An aspartate sits in a loop just ahead of a helix in the target, a B12-binding domain-containing protein, placing a negative charge beside a stretch of hydrophobic surface. The starting design, a 65-residue minibinder, covers this region with two helices and extends a tail toward a glycine-rich pocket.

Target sequence: MSEGKSLEPGKNQSLFNERPIKILLAKPGIDGHDRGILVLAKAFRDAGMEVIYAGLLPTPEQVVDTAINEDVDVVALSLLNGAHMTVFKKVADLMKEKGVKDIAIVGGGTIPDADKPKLERMGISGNYGPGTQISVIIDHIRKRAEEVRKLKSAGQ

Starting design: PPRKFESFDAFYASYRRRRREVVDLIEREGPDSEEAKRAIRRFDREALEELDGVELEEEMLRAAF

Computed backbone of the complex, before any changes:
């Protein structure tokens, strides 16, 4: 007689004990490269996140309003058209203007290495490029969500 | 239930067709019209629902953004 292992510890127990990470995944502005962001959306859903997708030409204002109205943990921004410094900064500035401190901003796309420290100083982390393993991006999102959830709890 | 696709590529072809239809609507009615806003919300929501039924292949697990 063998006692079969009927349960797999880890991921299944995490899902039972935590509310899903809520993430707004957006490609703001005029960037028609949307195949990759859809793969990210599916991968994030498969990882157990609650995903809001803003793929059809959102403005930075619309991204920020949605993030606040939905009380997301993370806003993930993706651009491949070279406008990331202007557009990501506008999102970060709008969050700051509205006094929002408990939503993380994660960047990605075609981002030159020289731009990454500048984005980090604006509060925009990750800034991953094409070819990055999606698991690396997911782990970063989980870290940032945990950080901002502590802020939500502390201020409540 | 959402439409099930045989592959990500089949989903993406359908998605691009529907995206063009919504963009055409936005061009006709303006992005601030209630019809355009409803169409955008429906389009984004349906894309996520359809993605639930799509399996990712291993080579897709690197970000392309």
């Amino acid at each position: 007689m063998s006692e079969g292992k009927s349960l797999e510890p880890g991921k299944n127990q995490s899902l039972f004990n935590e509310r899903p990470i809520k993430i707004l995944l957006a490609k703001p502005g005029i960037d028609g490269h949307d195949r990759g962001i859809l793969v990210l959306a599916k991968a994030f859903r498969d990882a157990g996140m609650e995903v809001i997708y803003a793929g059809l030409l959102p403005t930075p204002e619309q991204v920020v309003d949605t993030a606040i109205n939905e009380d997301v943990d993370v806003v993930a921004l993706s651009l491949l058209n070279g406008a990331h410094m202007t557009v990501f900064k506008k999102v970060a500035d709008l969050m700051k203007e509205k006094g929002v401190k408990d939503i993380a901003i994660v960047g990605g796309g075609t981002i030159p290495d020289a731009d990454k420290p500048k984005l980090e100083r604006m509060g925009i982390s990750g800034n991953y490029g094409p070819g990055t393993q999606i698991s690396v991006i997911i782990d970063h999102i989980r870290k940032r969500a945990e950080e901002v959830r502590k802020l939500k709890s502390a201020g409540q | 239930p959402p439409r099930k696709f045989e592959s990500f590529d089949a989903f993406y072809a359908s998605y691009r067709r529907r995206r063009r239809e919504v963009v055409d609507l936005i061009e006709r009615e303006g992005p601030d019209s209630e019809e355009a806003k409803r169409a955008i919300r429906r389009f984004d929501r349906e894309a996520l629902e359809e993605l639930d039924g799509v399996e990712l292949e291993e080579e897709m697990l690197r970000a392309a953004f």

Every structure and binding outcome here comes from computation, with nothing measured. Each step mutates the working design, meaning the best one so far, and is compared with it.

## Step 1

F8L+L51Y is predicted to weaken binding sharply. Binder Phe8 originally rests against target Arg35, Leu38 and Val39, and binder Leu51 against target Leu38 and Lys42. Shrinking one while enlarging the other may spoil the fit along this target helix, but the mutant cannot be placed reliably.

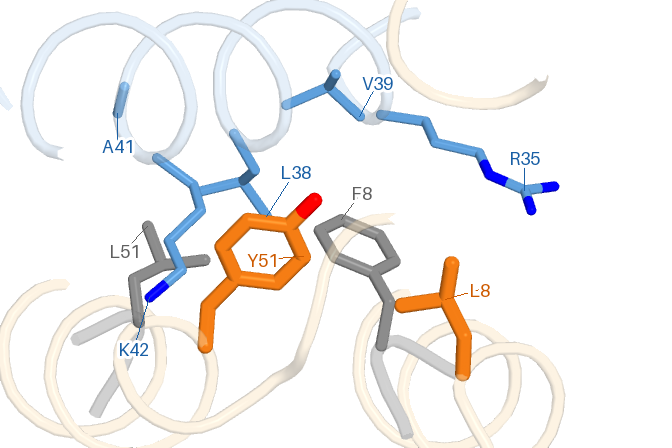
F8L and L51Y near target Arg35, Leu38, Val39 and Lys42, with old side chains gray, new ones orange and target residues blue. Only one of the repeated predictions is pictured each time, with dashes for its possible hydrogen bonds; the text counts only contacts that most of the models share.

## Step 2

With Y12E+R19I+F43Y, predicted affinity falls steeply. Target Asp34 had a hydrogen bond from binder Tyr12 and a salt bridge with Arg19, while Phe43 lay against target Leu56. Removing the aspartate's partners and adding a nearby acid is plausibly unfavorable, though no dependable pose shows what happens.

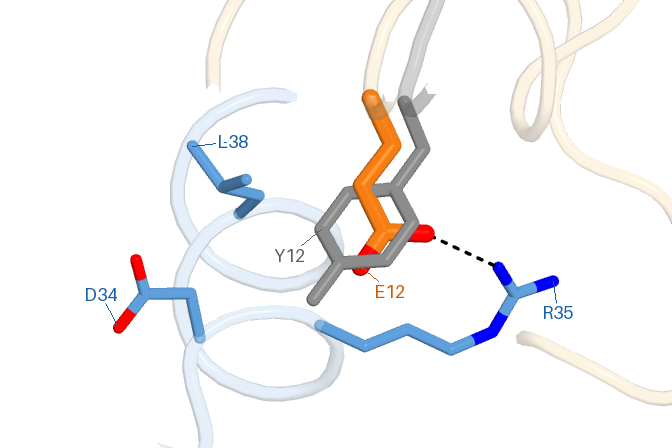
Y12E beside target Asp34, Arg35 and Leu38.

## Step 3

F43L+E49V is expected to enhance affinity, and both mutations enter the working design. In the binder's second helix, Leu43 only grazes target Leu56, and position 49 has no lasting contact before or after. Binder Ile26 now meets target Leu57, while Tyr15 loses its hydrogen bond to target Tyr53. The smaller leucine may let the helices settle differently, but neither mutation is tested alone.

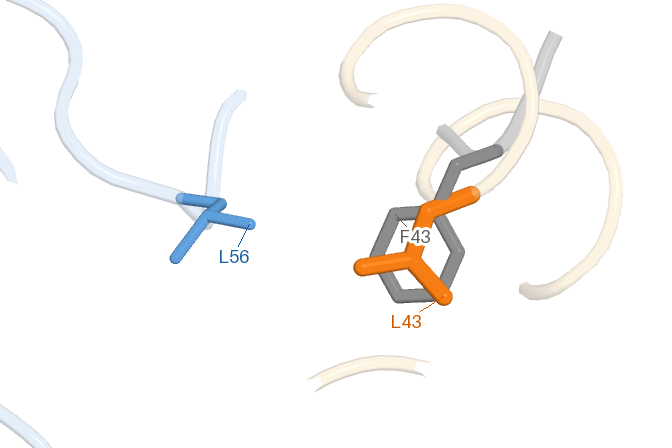
F43L next to target Leu56.

## Step 4

R20Q+E21A+M60E is predicted to diminish binding. Binder positions 20 and 21 stay off the interface, and Glu60 loses methionine's light touch on target Ile134. Further along the tail, Ala63 loses its backbone hydrogen bonds to target Gly131 and Thr132, suggesting that the tail shifts.

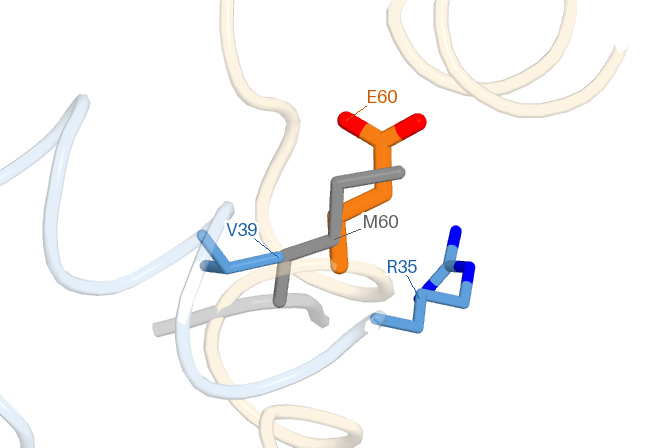
M60E near target Arg35 and Val39.

## Step 5

The modelled interaction gets weaker with R20Q+E46D+M60E. Binder Glu60 forms a salt bridge with target Arg35 this time, yet the same tail hydrogen bonds disappear, and positions 20 and 46 remain out of contact. A new charge pair does not guarantee a net gain.

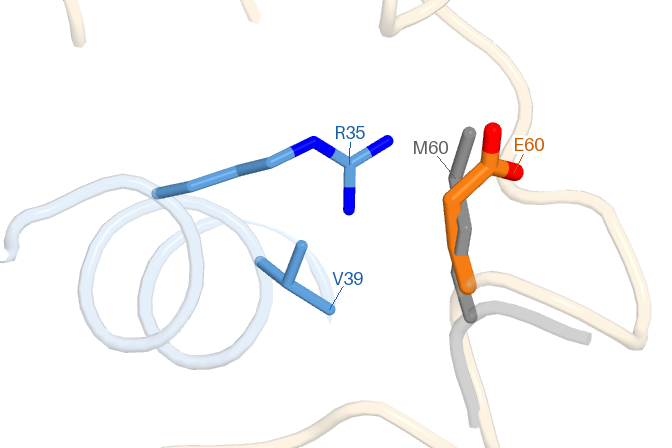
M60E alongside target Arg35 and Val39.

## Step 6

D44F+R62K is expected to reduce affinity. Binder Phe44 reaches beyond target Tyr53 to Gly55 and Leu56, but binder Leu48 loses Tyr53, perhaps crowded out by the ring. In the tail, Lys62 bonds to target Gly131 through its backbone, while Ala63 stops doing so.

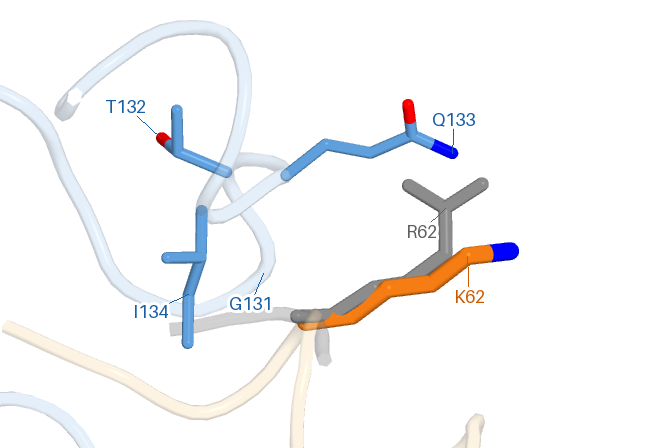
R62K by the target segment from Gly131 to Ile134.

## Step 7

S7T+D44A+F65P leaves predicted affinity about level and is not carried forward. Binder Thr7 stays off the target, and Ala44 still meets target Tyr53. Binder Phe65 had filled the pocket lined by target Leu40, Leu80, Gly109, Pro130 and Ile137, whereas proline lies against Gly36 and Val39. The tail's Ala63 hydrogen bonds also go. These losses do not explain an unchanged result: either they cost little or another mutation compensates.

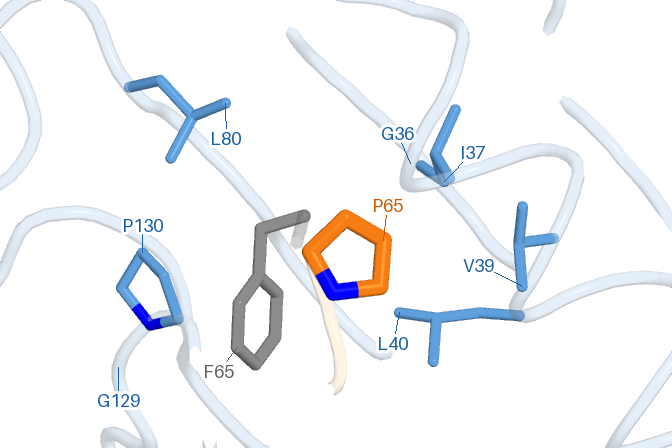
F65P among target Gly36, Val39, Leu40, Leu80 and Pro130.

## Step 8

F8E+D44Y+R62Q makes the modelled interaction much weaker. Binder Glu8 gives up phenylalanine's packing against target Leu38 and Val39, and Tyr12 separates from target Asp34. Binder Tyr44 gains contacts and Gln62 bonds to the backbone of target Gly131. Putting a charge where a ring covered hydrophobic surface is a likely contributor.

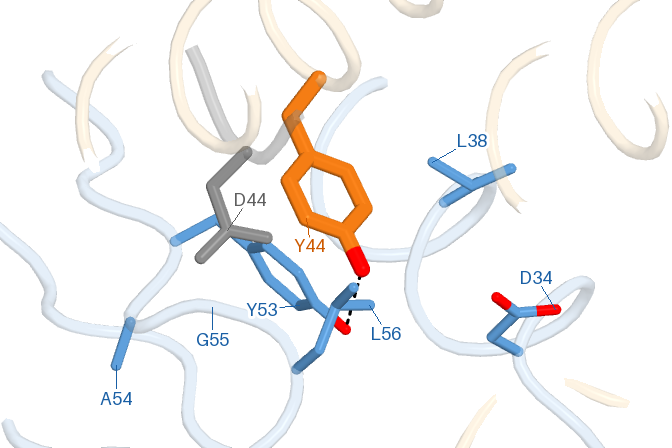
D44Y near target Leu38, Tyr53 and Leu56.

## Step 9

Predicted affinity falls a long way with L43E+L56F. Binder Glu43 presses a charged side chain against the target's Leu56, probably at a cost in lost hydration. The binder's own residue 56, now phenylalanine, keeps target Val39 and Lys42 but loses target Ala43.

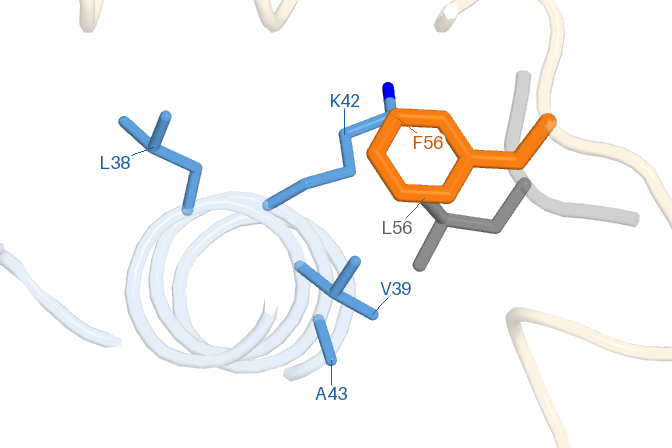
Binder L56F against target Val39, Lys42 and Ala43.

## Step 10

D44I+L51K+A63H is predicted to weaken binding. Binder Ile44 adds contact with target Gly55, but Lys51 loses leucine's packing against target Leu38 and its backbone hydrogen bond to Lys42. Binder His63 merely brushes target Gly131 and Thr132, where alanine made backbone bonds. The cost could arise in several places.

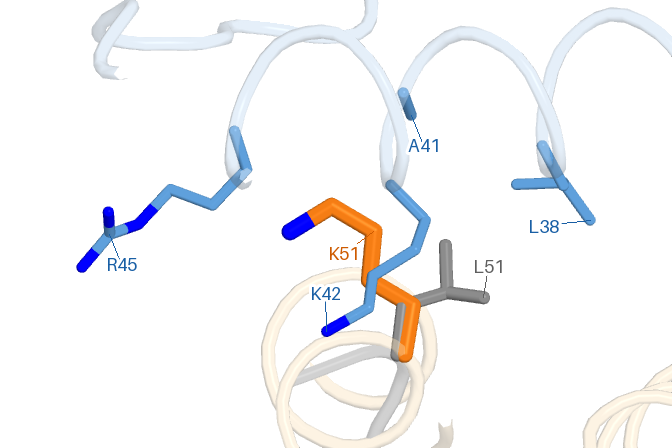
L51K near target Leu38, Ala41 and Lys42.

## Step 11

F11Y+Y12Q is expected to reduce affinity. Binder Tyr11 meets target Leu38 as phenylalanine did. Binder Gln12 hydrogen-bonds to target Asp34 and Arg35 but lacks the ring's packing against Asp34 and Leu38, which suggests that polar contacts alone do not replace tyrosine.

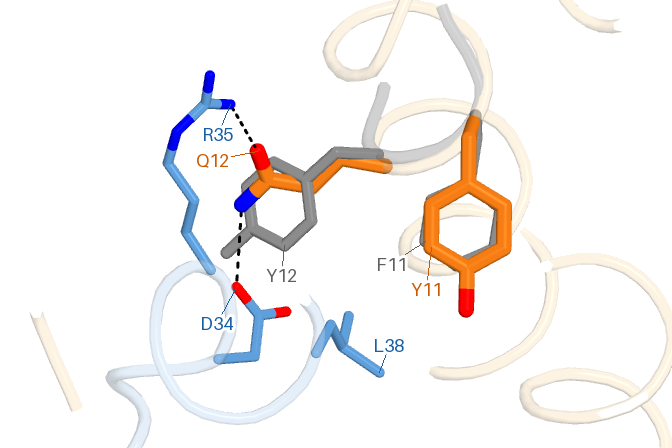
F11Y and Y12Q beside target Asp34, Arg35 and Leu38.

## Step 12

With D9W+Y12E, the modelled interaction gets weaker. Binder Trp9 trades a salt bridge with target Arg35 for packing. Binder Glu12 pairs with that arginine instead, but leaves target Leu38 and sits close to Asp34, where the like charges probably repel.

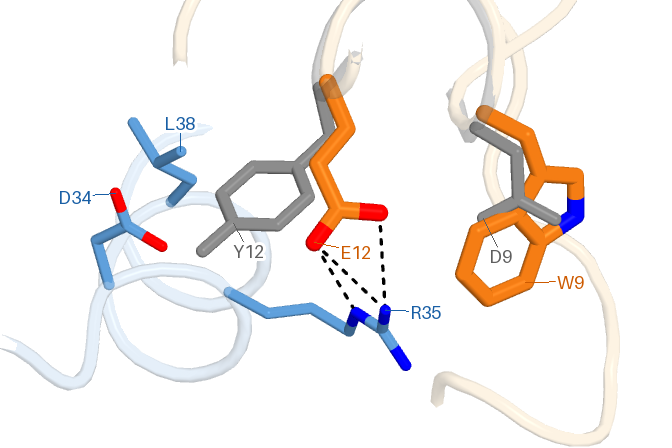
D9W and Y12E facing target Asp34, Arg35 and Leu38.

## Step 13

R19K+V22G+D44Y is predicted to diminish binding. Binder Lys19 preserves arginine's contacts, including the salt bridge to target Asp34, and Tyr44 adds target Gly55. Binder Gly22 loses valine's contact with target Leu56 and may also destabilize the first helix, since glycine favors a flexible backbone.

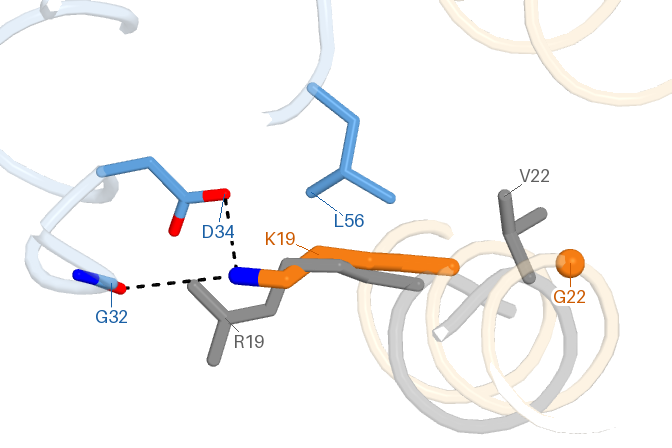
R19K and V22G near target Gly32, Asp34 and Leu56.

## Step 14

Predicted affinity falls with K37Q+I40V. Binder Gln37 gains a hydrogen bond to target Gln62, and Val40 still touches target Leu56. The shorter side chain may cover that leucine less well, but the contacts give no clear explanation.

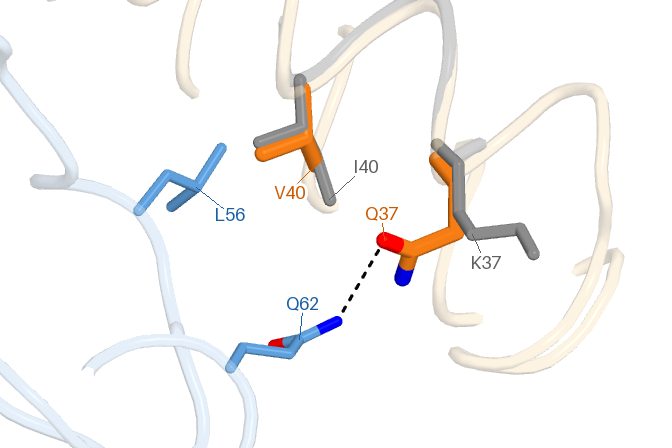
K37Q and I40V with target Leu56 and Gln62.

## Step 15

Y12E+D44I+M60F is expected to reduce affinity greatly. Binder Glu12 again pairs with target Arg35 while abandoning Asp34 and Leu38. Binder Ile44 adds target Gly55 and Phe60 leans on Arg35, but binder Ile26 and Ile40 lose target Leu57 and Leu56, respectively. Both polar and hydrophobic parts of the interface appear disturbed.

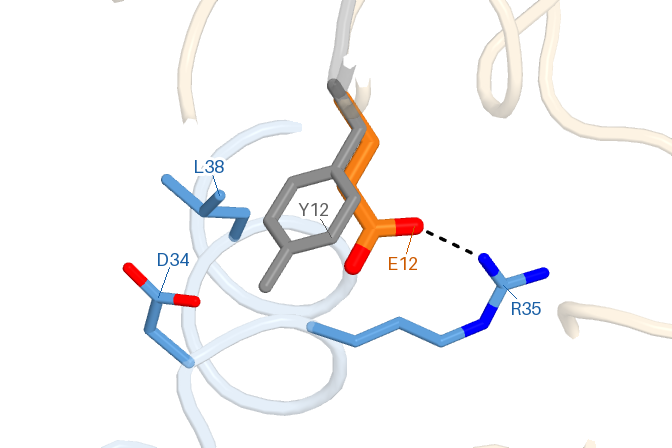
Y12E opposite target Asp34, Arg35 and Leu38.

## Step 16

R3P+D44A+E58P is predicted to boost binding, and all three join the working design. Binder Ala44 keeps contact with target Tyr53 without holding a charge against it. Binder Tyr15 and Arg19 gain packing against target Asp34, and Ile40 reaches target Gly55, although Leu51 leaves target Leu38. Neither proline steadily touches the target, but they may stiffen their loops. The credit cannot be divided among the mutations.

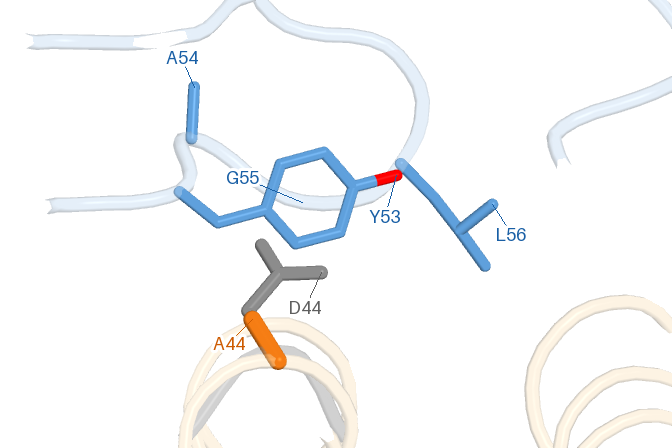
D44A beside the target segment from Tyr53 to Leu56.

## Step 17

The modelled interaction gets weaker with R16K+A64S+F65P. Binder position 16 is out of contact before and after, and Ser64 only skims target Gly36. Binder Pro65 bonds to the Gly36 backbone but vacates the pocket, a plausible cause. Step 7 tolerated F65P, possibly because D44A arrived with it and offset the loss.

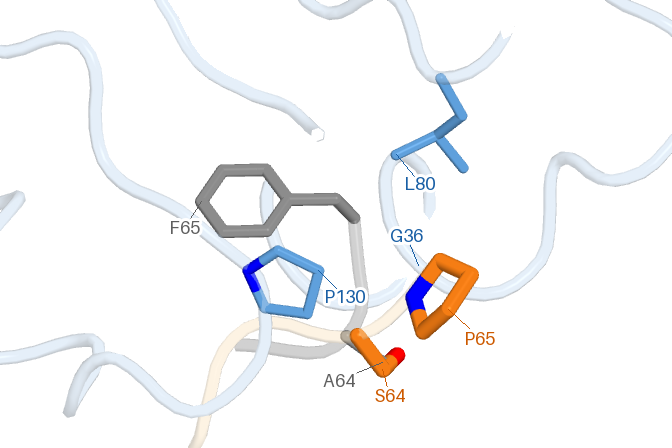
A64S and F65P near target Gly36, Leu80 and Pro130, with the old binder overlaid on the new pose.

## Step 18

L25I+E27A+K37Q has little effect on predicted affinity, so the working design stays. Binder positions 25 and 27 make no lasting contact, Gln37 again bonds to target Gln62, and Leu43 loses its packing against target Leu56. This tolerance of K37Q hints that I40V was the costly mutation in step 14.

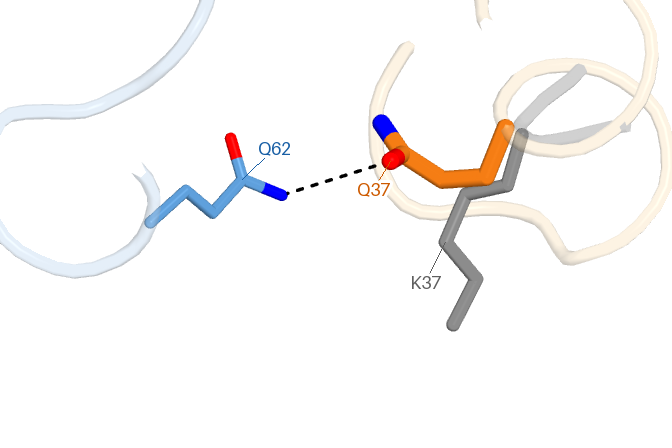
K37Q next to target Gln62.

## Step 19

Y12L+F65V is predicted to weaken binding. Binder Leu12 cannot offer tyrosine's hydrogen bond to target Asp34 and also loses Leu38. Binder Val65 stays by target Gly109, Gly129 and Pro130 but no longer reaches Leu40, Leu80 or Ile137, so it probably underfills the pocket.

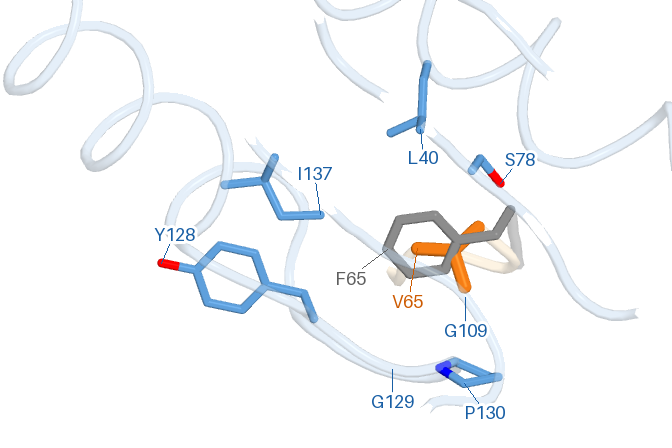
F65V among target Leu40, Ser78, Gly109, Pro130 and Ile137.

## The resulting design

The best design comes from step 16 and carries R3P+F43L+D44A+E49V+E58P. It is predicted to bind far more strongly than the start, with a confidently modelled interface.

Final sequence: PPPKFESFDAFYASYRRRRREVVDLIEREGPDSEEAKRAIRRLAREALVELDGVELEPEMLRAAF

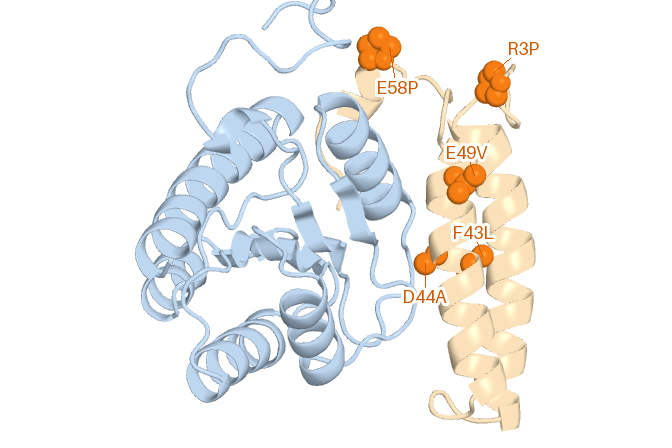
The final complex, with the target pale blue, the binder pale orange and side chains that differ from the start as orange spheres.

## What the target wants

Because mutations always came in groups, preferences at single positions are inferences. Around target Asp34, the predictions favor hydrogen-bonding tyrosines at binder positions 12 and 15 and a positive charge at 19. Every variant replacing Tyr12 fares worse. The adjoining target Leu38 and Val39 suit hydrophobic cover from binder Phe8, Phe11 and Leu56, while binder Asp9 and Asp52 pair with target Arg35 and Arg45.

Over target Tyr53, Leu56 and Leu57, the favored surface is aliphatic: binder Val22, Ile26, Ile40, Leu43 and Leu48, with a small alanine at 44. In the tail, the best model pairs the backbone of binder residues 61 to 63 with target Gly131, Thr132 and Ile134, and fills the pocket with Phe65, although one variant loses much of this at no net cost.

The predictions argue against acids at binder positions 8, 12, 43 and 60, glycine at 22, tyrosine or lysine in place of Leu51, and bulky residues at 44, even where these add contacts.